# Side-chain swaps in a minibinder against an alpha/beta fold hydrolase

How does a small helical protein hold on to a surface made mostly of loops? This site, on an alpha/beta fold hydrolase from Balneatrix alpica, mixes flexible, positively charged arginines with rigid prolines, aspartates and exposed backbone. A binder has to fit that uneven shape while compensating the polar groups it takes away from water.

Target sequence: MVNSEVDIVLLHGAGAGHGSAFLLQLARELSAFAAVEPLTLAYMQEMEASGRRRPPPRFERLQEELQARLDQRARSCWLVGKSMGGRLAMALRPHPRVCGAVALGYPLHPPGKKQQLRLPPLQCSAKPGLILQGQRDPFGQPQEFVALALPSQVQLQGVEGADHDWRTPVGGMSLAALLRQASLDIATFIKNTDTK

Starting binder sequence: VNEREEVIRRFFEERGLEDSPEFYEILDEFLELEKLKEEYEDDDDDDDLDEWLFEQFYDALYEVLKDNDLIFEFLKEVFQKGLFS

Backbone model:
């Protein structure tokens, strides 16, 4: 079991903050083994306060913001993020306060543009990374990651039937069931990393 | 009429839903997202703008169609045509 002293900073995706069903459920599941801190980026705070939707700023601005927030931490943490938040989690693995990262639905490429690969976040650090990827994710399917021969410290697991938001076809597993399993997989991944 | 609007129209027409409330809700959302892309797109091409637009459009599809299989088929067709690209 993962040590209860584990800190997780939880990162939202581009379009919805920590009030989404996905992130609420994920935070609940992760709280069984970790201290979970939902981190809301400034643009998302603005969107939630105004009630008017807007896109995130450039990725570099998001990296700078997360870096500044991590600089203020006294304790080390794992970064766990959905979609854009997962890409951000992977990109910030070099930070001294970061133990490793988990991406749920890593956006490998824009839909329909499979040649425009977002590889640097996956290649930027020797620290551990875990990608939990829906089999039907239009931003990248598990076989696309396998073909890339990722660094050995970055592991990949497919999520059966799931699209980018982990919705499944009729008869497939529920979101809650998928996130329960994902939480167990994350706990195992973190524990295995702690054994050196 | 842009080619992506025609993909949306064709998808609904093929399924007997042309001129339905569902079709118009999805078309209106697509047109609004194109405006937001125009408003927020800068010369540097924000990597996350396209991701955000896709997520907004997917959420709209889910709220309108409420049918995961239908949404999945729609996304397969739209991806072949490069929505928002």
């Amino acid at each position: 079991m993962v040590n209860s002293e584990v800190d997780i900073v939880l990162l939202h995706g581009a379009g919805a903050g920590h009030g989404s069903a996905f992130l609420l459920q994920l935070a609940r599941e992760l709280s069984a083994f970790a201290a979970v801190e939902p981190l809301t980026l400034a643009y998302m705070q603005e969107m939630e306060a105004s009630g008017r939707r807007r896109p995130p700023p450039r990725f570099e601005r998001l990296q700078e913001e997360l870096q500044a927030r991590l600089d203020q931490r006294a304790r080390s943490c794992w970064l766990v993020g959905k979609s854009m938040g997962g890409r951000l989690a992977m990109a910030l693995r070099p930070h001294p306060r970061v133990c490793g990262a988990v991406a749920l639905g890593y956006p490998l490429h824009p839909p329909g543009k499979k040649q425009q690969l977002r590889l640097p976040p996956l290649q930027c650090s020797a620290k551990p990374g875990l990608i939990l990827q829906g089999q039907r994710d239009p931003f990248g399917q598990p076989q696309e990651f396998v073909a890339l021969a990722l660094p050995s410290q970055v592991q990949l697991q497919g999520v059966e039937g799931a699209d980018h938001d982990w919705r499944t076809p009729v008869g497939g597993m529920s979101l809650a069931a998928l996130l329960r399993q994902a939480s167990l997989d994350i706990a195992t991944f973190i524990k295995n990393t702690d054994t050196k | 009429v842009n080619e992506r609007e025609e993909v949306i129209r064709r998808f609904f027409e093929e399924r007997g839903l042309e001129d339905s409330p569902e079709f118009y809700e999805i078309l209106d959302e697509f047109l609004e997202l194109e405006k937001l892309k125009e408003e927020y797109e800068d010369d540097d091409d924000d990597d996350d703008l396209d991701e955000w637009l896709f997520e907004q459009f997917y959420d709209a599809l889910y709220e309108v169609l409420k049918d995961n299989d239908l949404i999945f088929e729609f996304l397969k067709e739209v991806f072949q045509k490069g929505l928002f690209s």

All structures and outcomes here are predictions from a structural model, plausible but untested by experiment. The binder meets the target through helices 2, 3 and 4 and the acidic loop before helix 3. Each candidate is made from, and compared with, the best design so far, initially the starting binder.

## D46S and N68D

Problem: Binder Asp46, in the loop, grazes target Arg58 and Phe59. Binder Asn68, in helix 4, hydrogen-bonds to the backbone of target Thr168. What follows from D46S with N68D?

Solution: Predicted binding is about the same, and neither swap is kept. Ser46 has no steady partner, and Asp68 only brushes target Pro169. The bond to Thr168 appears dispensable in this pairing.

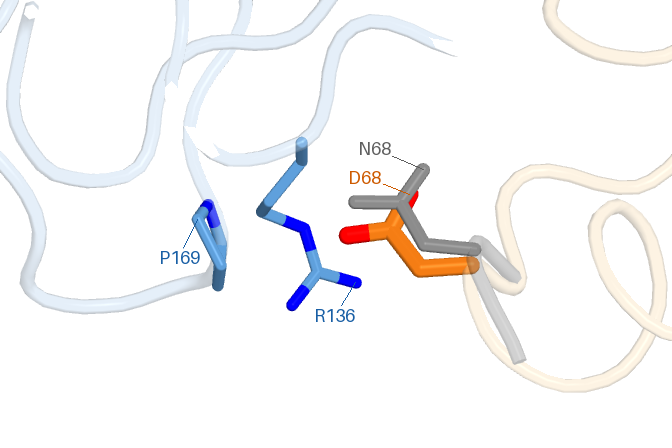
N68D is overlaid near target Arg136 and Pro169, with the old side chain gray, the new one orange and target residues blue. Here and below, any dashes link polar atoms that lie close in one sampled model; the text counts only contacts that most of the models share.

## D47A and Y58F

Problem: Binder Asp47 forms a salt bridge with target Arg87, and its backbone bonds to target Arg118. In helix 3, binder Tyr58 hydrogen-bonds to target Asp163 and lies against it and Arg167. How do D47A and Y58F fare?

Solution: No real change is predicted, so the starting design stays. Ala47 keeps the backbone bond, and Phe58 still rests on Asp163. The lost polar contacts may earn little more than the cost of shedding their water.

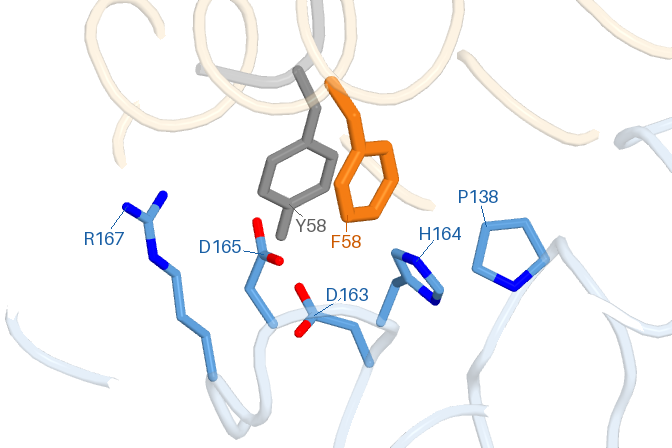
Y58F is shown among target Pro138, Asp163, Asp165 and Arg167.

## D42N and F79G

Problem: Binder Asp42, in the loop, lightly touches target Arg58, while binder Phe79, in helix 4, sits against target Pro111. What do D42N and F79G do?

Solution: This candidate is expected to bind about equally well and is set aside. Asn42 has no lasting contact, and Gly79 skims target Pro111 and Gly112. Contacts with target Met84 fade, perhaps offset by a new salt bridge from binder Asp48 to target Arg118.

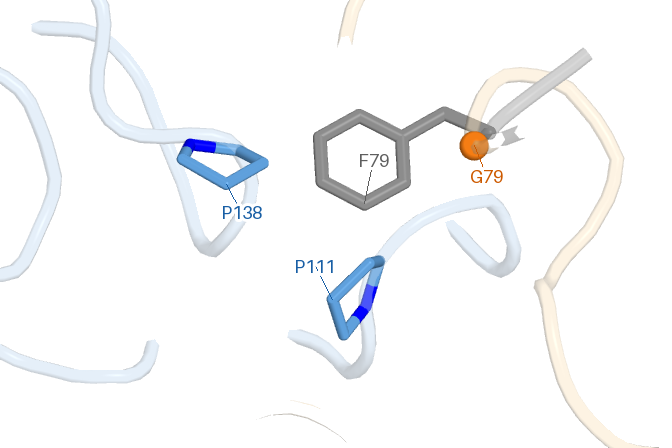
F79G is shown beside target Pro111 and Pro138.

## E29L and Q56N

Problem: Target Arg53 takes a salt bridge from binder Glu29 in helix 2 and a hydrogen bond from binder Gln56 in helix 3. What happens with E29L and Q56N?

Solution: The result is a predicted loss, and the swaps are dropped. Asn56 still bonds to Arg53, but Leu29 hardly reaches it. The missing charge pair is a likely cause, although neither swap is tested alone.

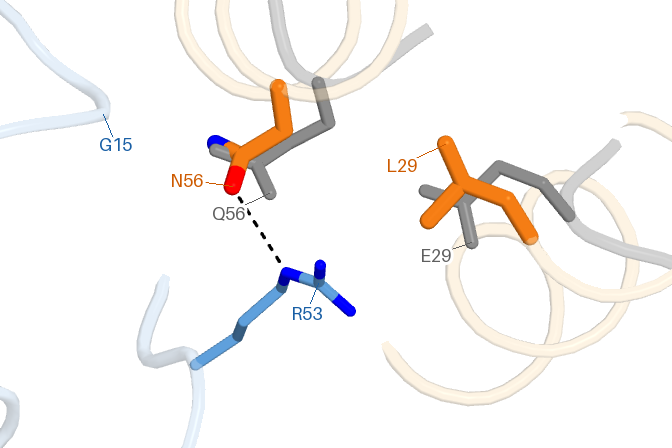
Q56N and E29L appear with target Gly15 and Arg53.

## L36Q and F72A

Problem: Binder Leu36, in helix 2, leans on target Arg53, and binder Phe72, in helix 4, on target Arg136. How does binding respond to L36Q and F72A?

Solution: The candidate is expected to be a weaker binder and is discarded. Neither new residue holds a steady contact, and binder Leu49 leaves target Pro55. Arginine has a hydrocarbon stem, so the pair probably sacrifices useful nonpolar packing.

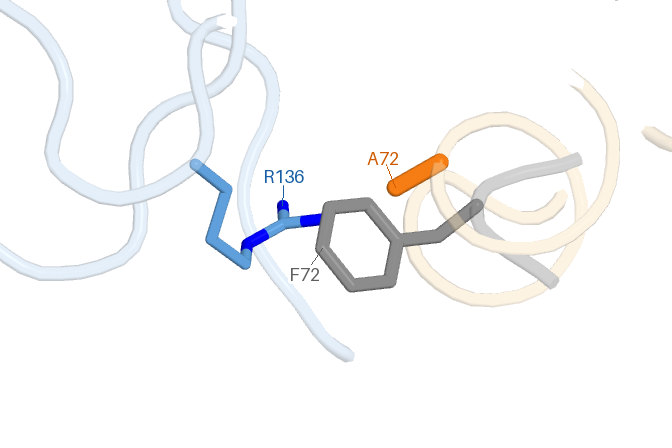
F72A is drawn next to target Arg136.

## E29A and L33R

Problem: Binder Glu29 pairs its charge with target Arg53, which binder Leu33, a helical turn away, just reaches. What is the effect of E29A with L33R?

Solution: A loss is predicted, and the starting design stands. The model cannot place this candidate reliably, so its contacts are unknown. Removing an acid and adding a positive charge near Arg53 plausibly turns attraction into repulsion.

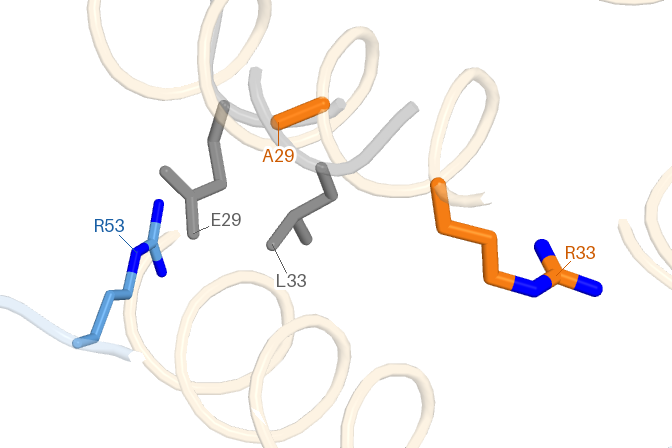
L33R and E29A are overlaid beside target Arg53.

## D46S and F72S

Problem: Binder Asp46 makes glancing contact with target Arg58 and Phe59, and binder Phe72 rests on target Arg136. Where do D46S and F72S lead?

Solution: Predicted binding stays level, and neither swap carries forward. Ser46 finds no stable partner, and Ser72 only grazes Arg136. Since the ring can go here, suspicion for the earlier L36Q and F72A loss shifts toward L36Q, without proof.

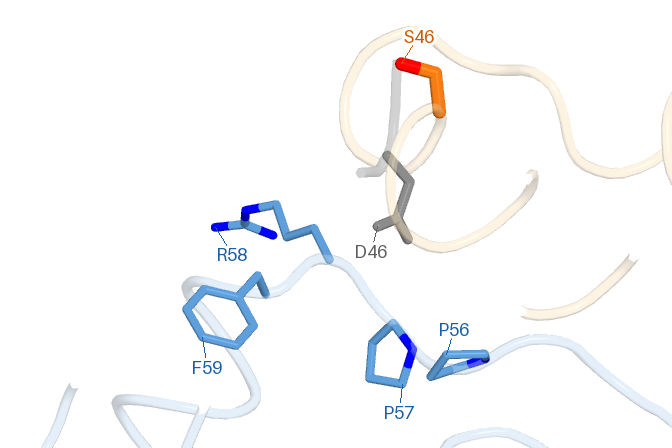
D46S is shown along target Pro56, Pro57, Arg58 and Phe59.

## D44N and Y62I

Problem: In the loop, binder Asp44 brushes target Arg58. In helix 3, binder Tyr62 lies against target Arg167. What comes of D44N and Y62I?

Solution: The prediction is roughly a tie, leaving the starting design in place. Asn44 hydrogen-bonds to target Arg58 and the Pro56 backbone, while Ile62 maintains the packing on Arg167. Losses elsewhere, including the bond from binder Glu51 to target Ser83, may cancel the additions.

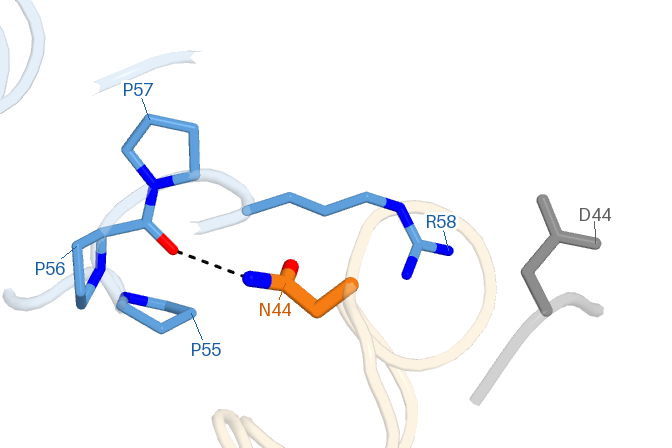
D44N is overlaid near target Pro55, Pro56, Pro57 and Arg58.

## Y58W and F72K

Problem: Binder Tyr58 engages target Asp163 and Arg167, and binder Phe72 meets target Arg136. How do Y58W and F72K compare?

Solution: Binding is expected to be much as before, and the pair is left behind. Trp58 settles against target Pro138, while Lys72 scarcely touches target Gln141. Both positions seem to accept quite different side chains.

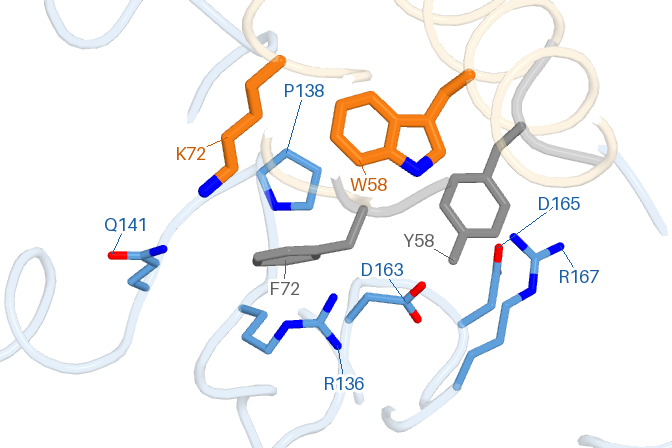
Y58W and F72K appear among target Arg136, Pro138, Gln141, Asp163 and Arg167.

## D47E and D48G

Problem: Binder Asp47 and Asp48 both form salt bridges with target Arg87, and they also contact target Arg118 and Met84, respectively. What do D47E and D48G bring?

Solution: Neither a gain nor a loss is predicted, so nothing is adopted. Gly48 makes only faint contacts, but the longer Glu47 bridges to both arginines, and binder Glu51 now pairs with Arg87. Neighboring acids can apparently cover for one another.

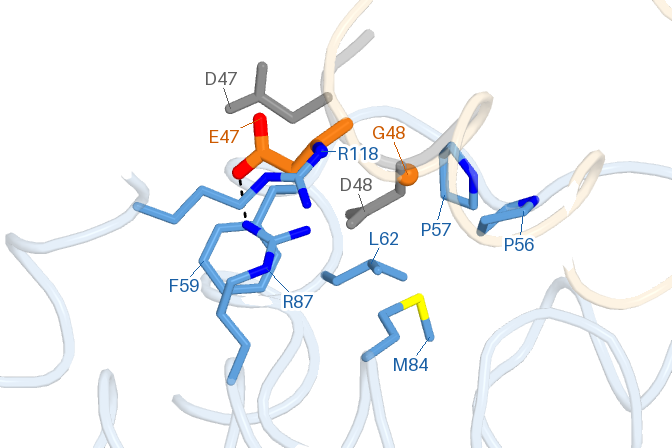
D48G and D47E are shown with target Pro56, Met84, Arg87 and Arg118.

## E51P and Y58F

Problem: Binder Glu51, in helix 3, hydrogen-bonds to target Ser83 and the Met84 backbone, nestling against Met84, Pro107 and Phe139. Binder Tyr58 contacts target Asp163 and Arg167. What follows from E51P with Y58F?

Solution: A large predicted loss rules out the candidate, and no dependable bound structure emerges. Y58F was tolerated in another pairing, which points toward E51P. Proline cannot supply glutamate's hydrogen bonds and may also distort the helix.

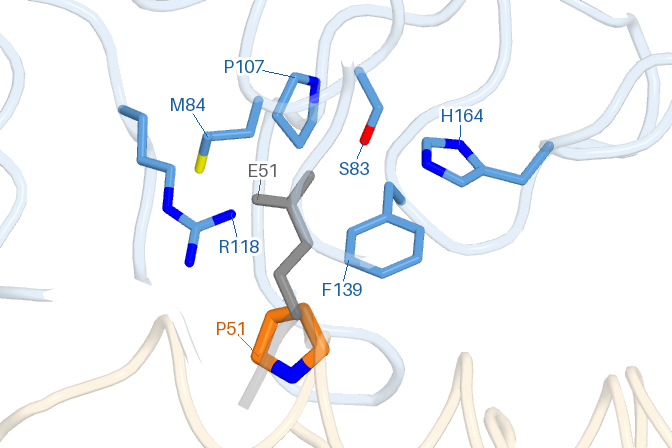
E51P is overlaid among target Ser83, Met84, Pro107 and Phe139.

## F54L and Q56D

Problem: In helix 3, binder Phe54 covers target Pro138 and Phe139, and binder Gln56 hydrogen-bonds to target Arg53. How do F54L and Q56D fare?

Solution: This is expected to be a much weaker binder and is not kept. Its placement is too uncertain to assign contacts. Leucine may fill the nonpolar patch poorly, and aspartate has less reach and suits helices less than glutamine. Either could contribute.

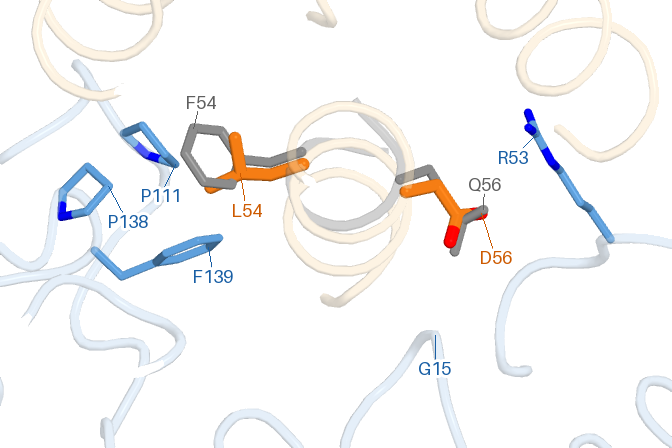
F54L and Q56D are drawn with target Gly15, Arg53, Pro138 and Phe139.

## D47S and Y58Q

Problem: Binder Asp47 pairs with target Arg87 and bonds through its backbone to target Arg118. Binder Tyr58 touches target Asp163 and Arg167. What happens with D47S and Y58Q?

Solution: A predicted gain makes this the best design so far, and both swaps carry forward. Ser47 lies against target Arg58, while Gln58 hydrogen-bonds to target Asp165. A flexible amide may suit that acidic patch, and serine may ease charge crowding in the binder's loop, but their shares cannot be separated.

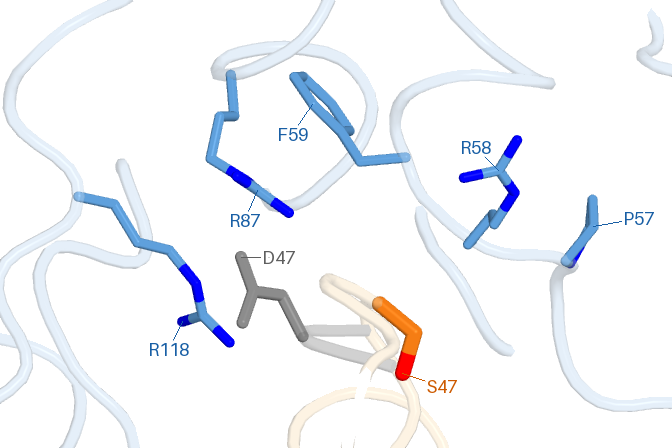
D47S is shown near target Arg58, Phe59, Arg87 and Arg118.

## E51R and D69H

Problem: Binder Glu51 now hydrogen-bonds to target Ser83 and the backbones of Ala14 and Met84. Binder Asp69, in helix 4, skims target Pro169 and Val170. What do E51R and D69H do?

Solution: The predicted loss is large, and both swaps are dropped. Arg51 touches target Pro107 and Phe139 without making those bonds, and His69 has no steady contact. Salt bridges to target Lys82 and Arg118 also vanish. A pocket offering backbone NH groups near positive charges probably suits an acid much better than arginine.

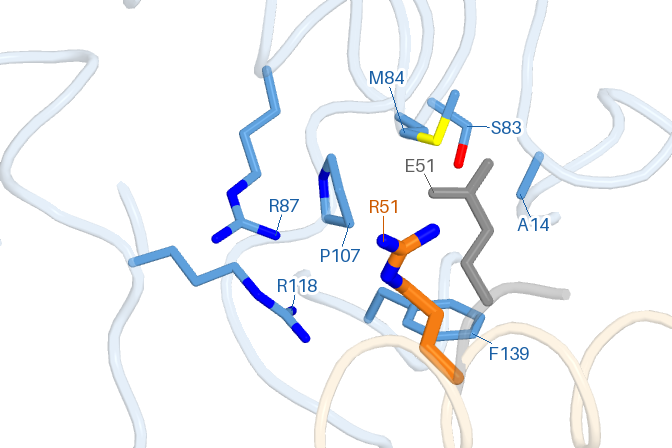
E51R appears among target Ala14, Ser83, Met84, Pro107 and Phe139.

## W52F and E55D

Problem: In helix 3, binder Trp52 sits against target Ala14 and the stretch from Arg53 to Pro56. Binder Glu55 bonds to the target's Gly15 backbone and pairs with its Lys82, close to the like charge of its Asp165. What comes of W52F and E55D?

Solution: The candidate is expected to be a stronger binder and becomes the best design so far. Phe52 keeps tryptophan's packing partners and adds target Gly15 and Met47. Asp55 rests on Gly15, still near Asp165 but without the salt bridge, and binder Gln56 takes over the backbone bond. The smaller pair may let the helix seat more snugly.

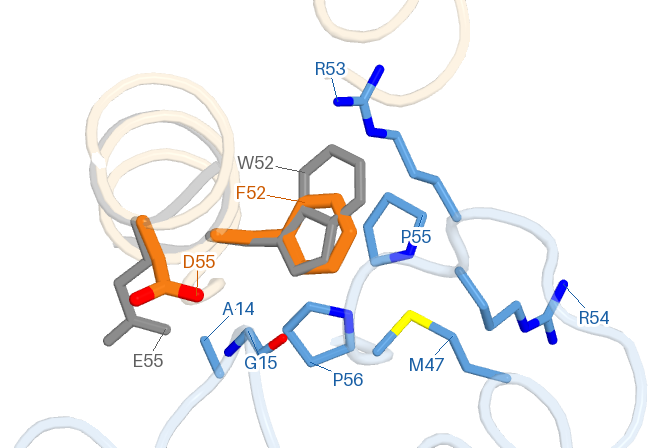
W52F and E55D are shown with target Ala14, Gly15, Met47 and Arg53 through Pro56.

## L33F and D48E

Problem: Binder Leu33 now rests on target Arg53. Binder Asp48 touches target Met84 and forms a salt bridge with target Arg87. How does binding respond to L33F and D48E?

Solution: Much weaker binding is predicted, so neither swap stays. Phe33 still meets Arg53, and Glu48 keeps its partners while adding target Pro56 and Phe59. These local contacts do not explain the loss. Binder Leu36 and Phe72 give up some packing, so the added bulk may shift the binder.

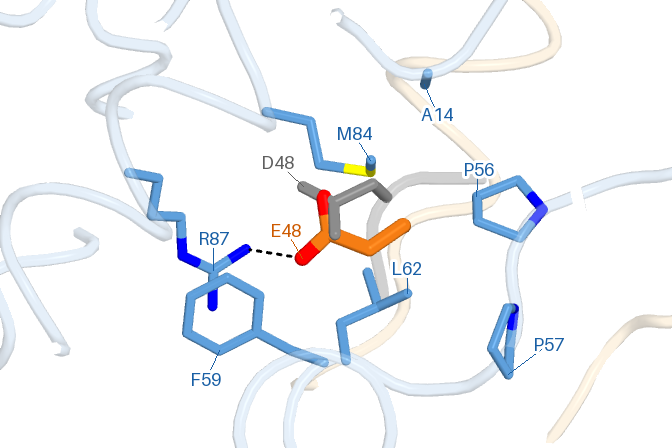
D48E is drawn among target Pro56, Phe59, Met84 and Arg87.

## F52L and Y62Q

Problem: Binder Phe52 fits among target Ala14, Gly15, Met47 and Arg53 through Pro56, while binder Tyr62 lies on target Arg167. Where do F52L and Y62Q lead?

Solution: They bring a large predicted loss and are discarded. Leu52 reaches only Ala14 and Pro55, and Gln62 hardly meets Arg167. Leucine probably underfills the pocket. Glutamine also gives up packing that isoleucine preserved at binder position 62, so both swaps may matter.

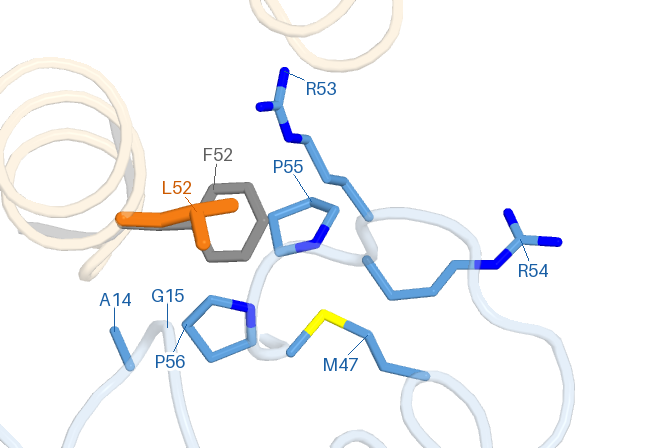
F52L appears with target Ala14, Gly15, Met47 and Arg53 through Pro56.

## D44P and D46Y

Problem: Binder Asp44 now has no steady partner. Binder Asp46 lies against target Phe59, bonds to it backbone to backbone, and pairs with target Arg87. What is the effect of D44P with D46Y?

Solution: A stronger binder is expected, and both swaps are kept. Tyr46 spreads over target Pro55, Pro56 and Pro57, while Pro44 grazes target Arg58. Binder Asp45 gains a backbone bond with Arg58, though binder Leu36 loses its packing. Aromatic rings sit well on prolines, and Pro44 may stiffen the loop, so either could help.

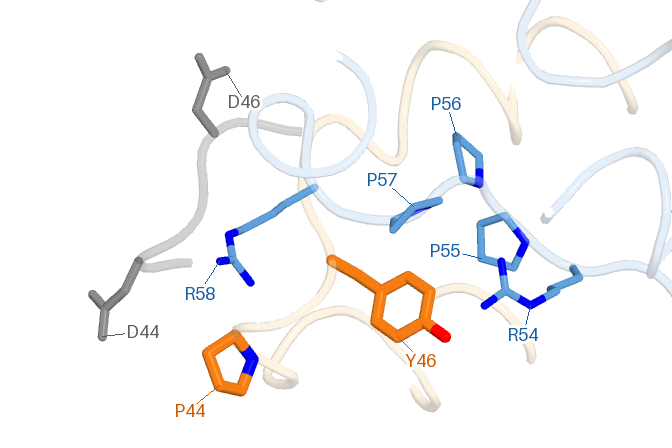
D46Y and D44P are overlaid along target Arg54, Pro55, Pro56, Pro57 and Arg58.

## The design with D44P, D46Y, D47S, W52F, E55D and Y58Q

The best design overall carries these swaps and is expected to be a much stronger binder than the starting one.

Final binder sequence: VNEREEVIRRFFEERGLEDSPEFYEILDEFLELEKLKEEYEDDPDYSDLDEFLFDQFQDALYEVLKDNDLIFEFLKEVFQKGLFS

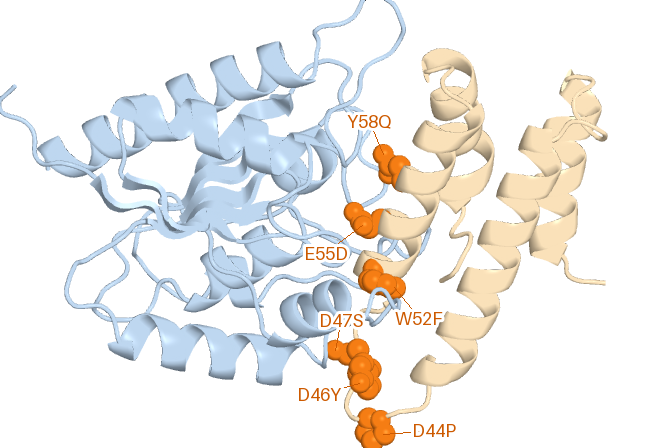
The whole final complex shows the target in pale blue, the binder in pale orange and the side chains that differ from the start as orange spheres.

## What this target wants from a binder

Because the swaps come in pairs, preferences at single positions are inferences. The predictions favor a core on binder helix 3: glutamate at 51 near target Met84 and Arg87, and phenylalanine at 52 between target Ala14 and Pro55. They also support keeping binder Phe54 against target Phe139, a side chain with nonpolar bulk at binder position 62 against target Arg167, and binder Glu29 and Gln56 around target Arg53.

In the binder's loop, the predictions favor a mixed surface, with Pro44, a small Ser47 and Tyr46 on the target's prolines, while binder Asp45 and Asp48 still pair with arginines. Binder Asp55 and Gln58 accompany predicted gains, although position 58, like 68, 72 and 79, tolerates other residues in some pairings.

The predictions argue against proline or arginine at binder position 51, leucine at 52, bulkier residues at 33, and shortening 54 and 56 together. They also discourage removing the acid at 29 or stripping the nonpolar side chains from 36 and 72 at once.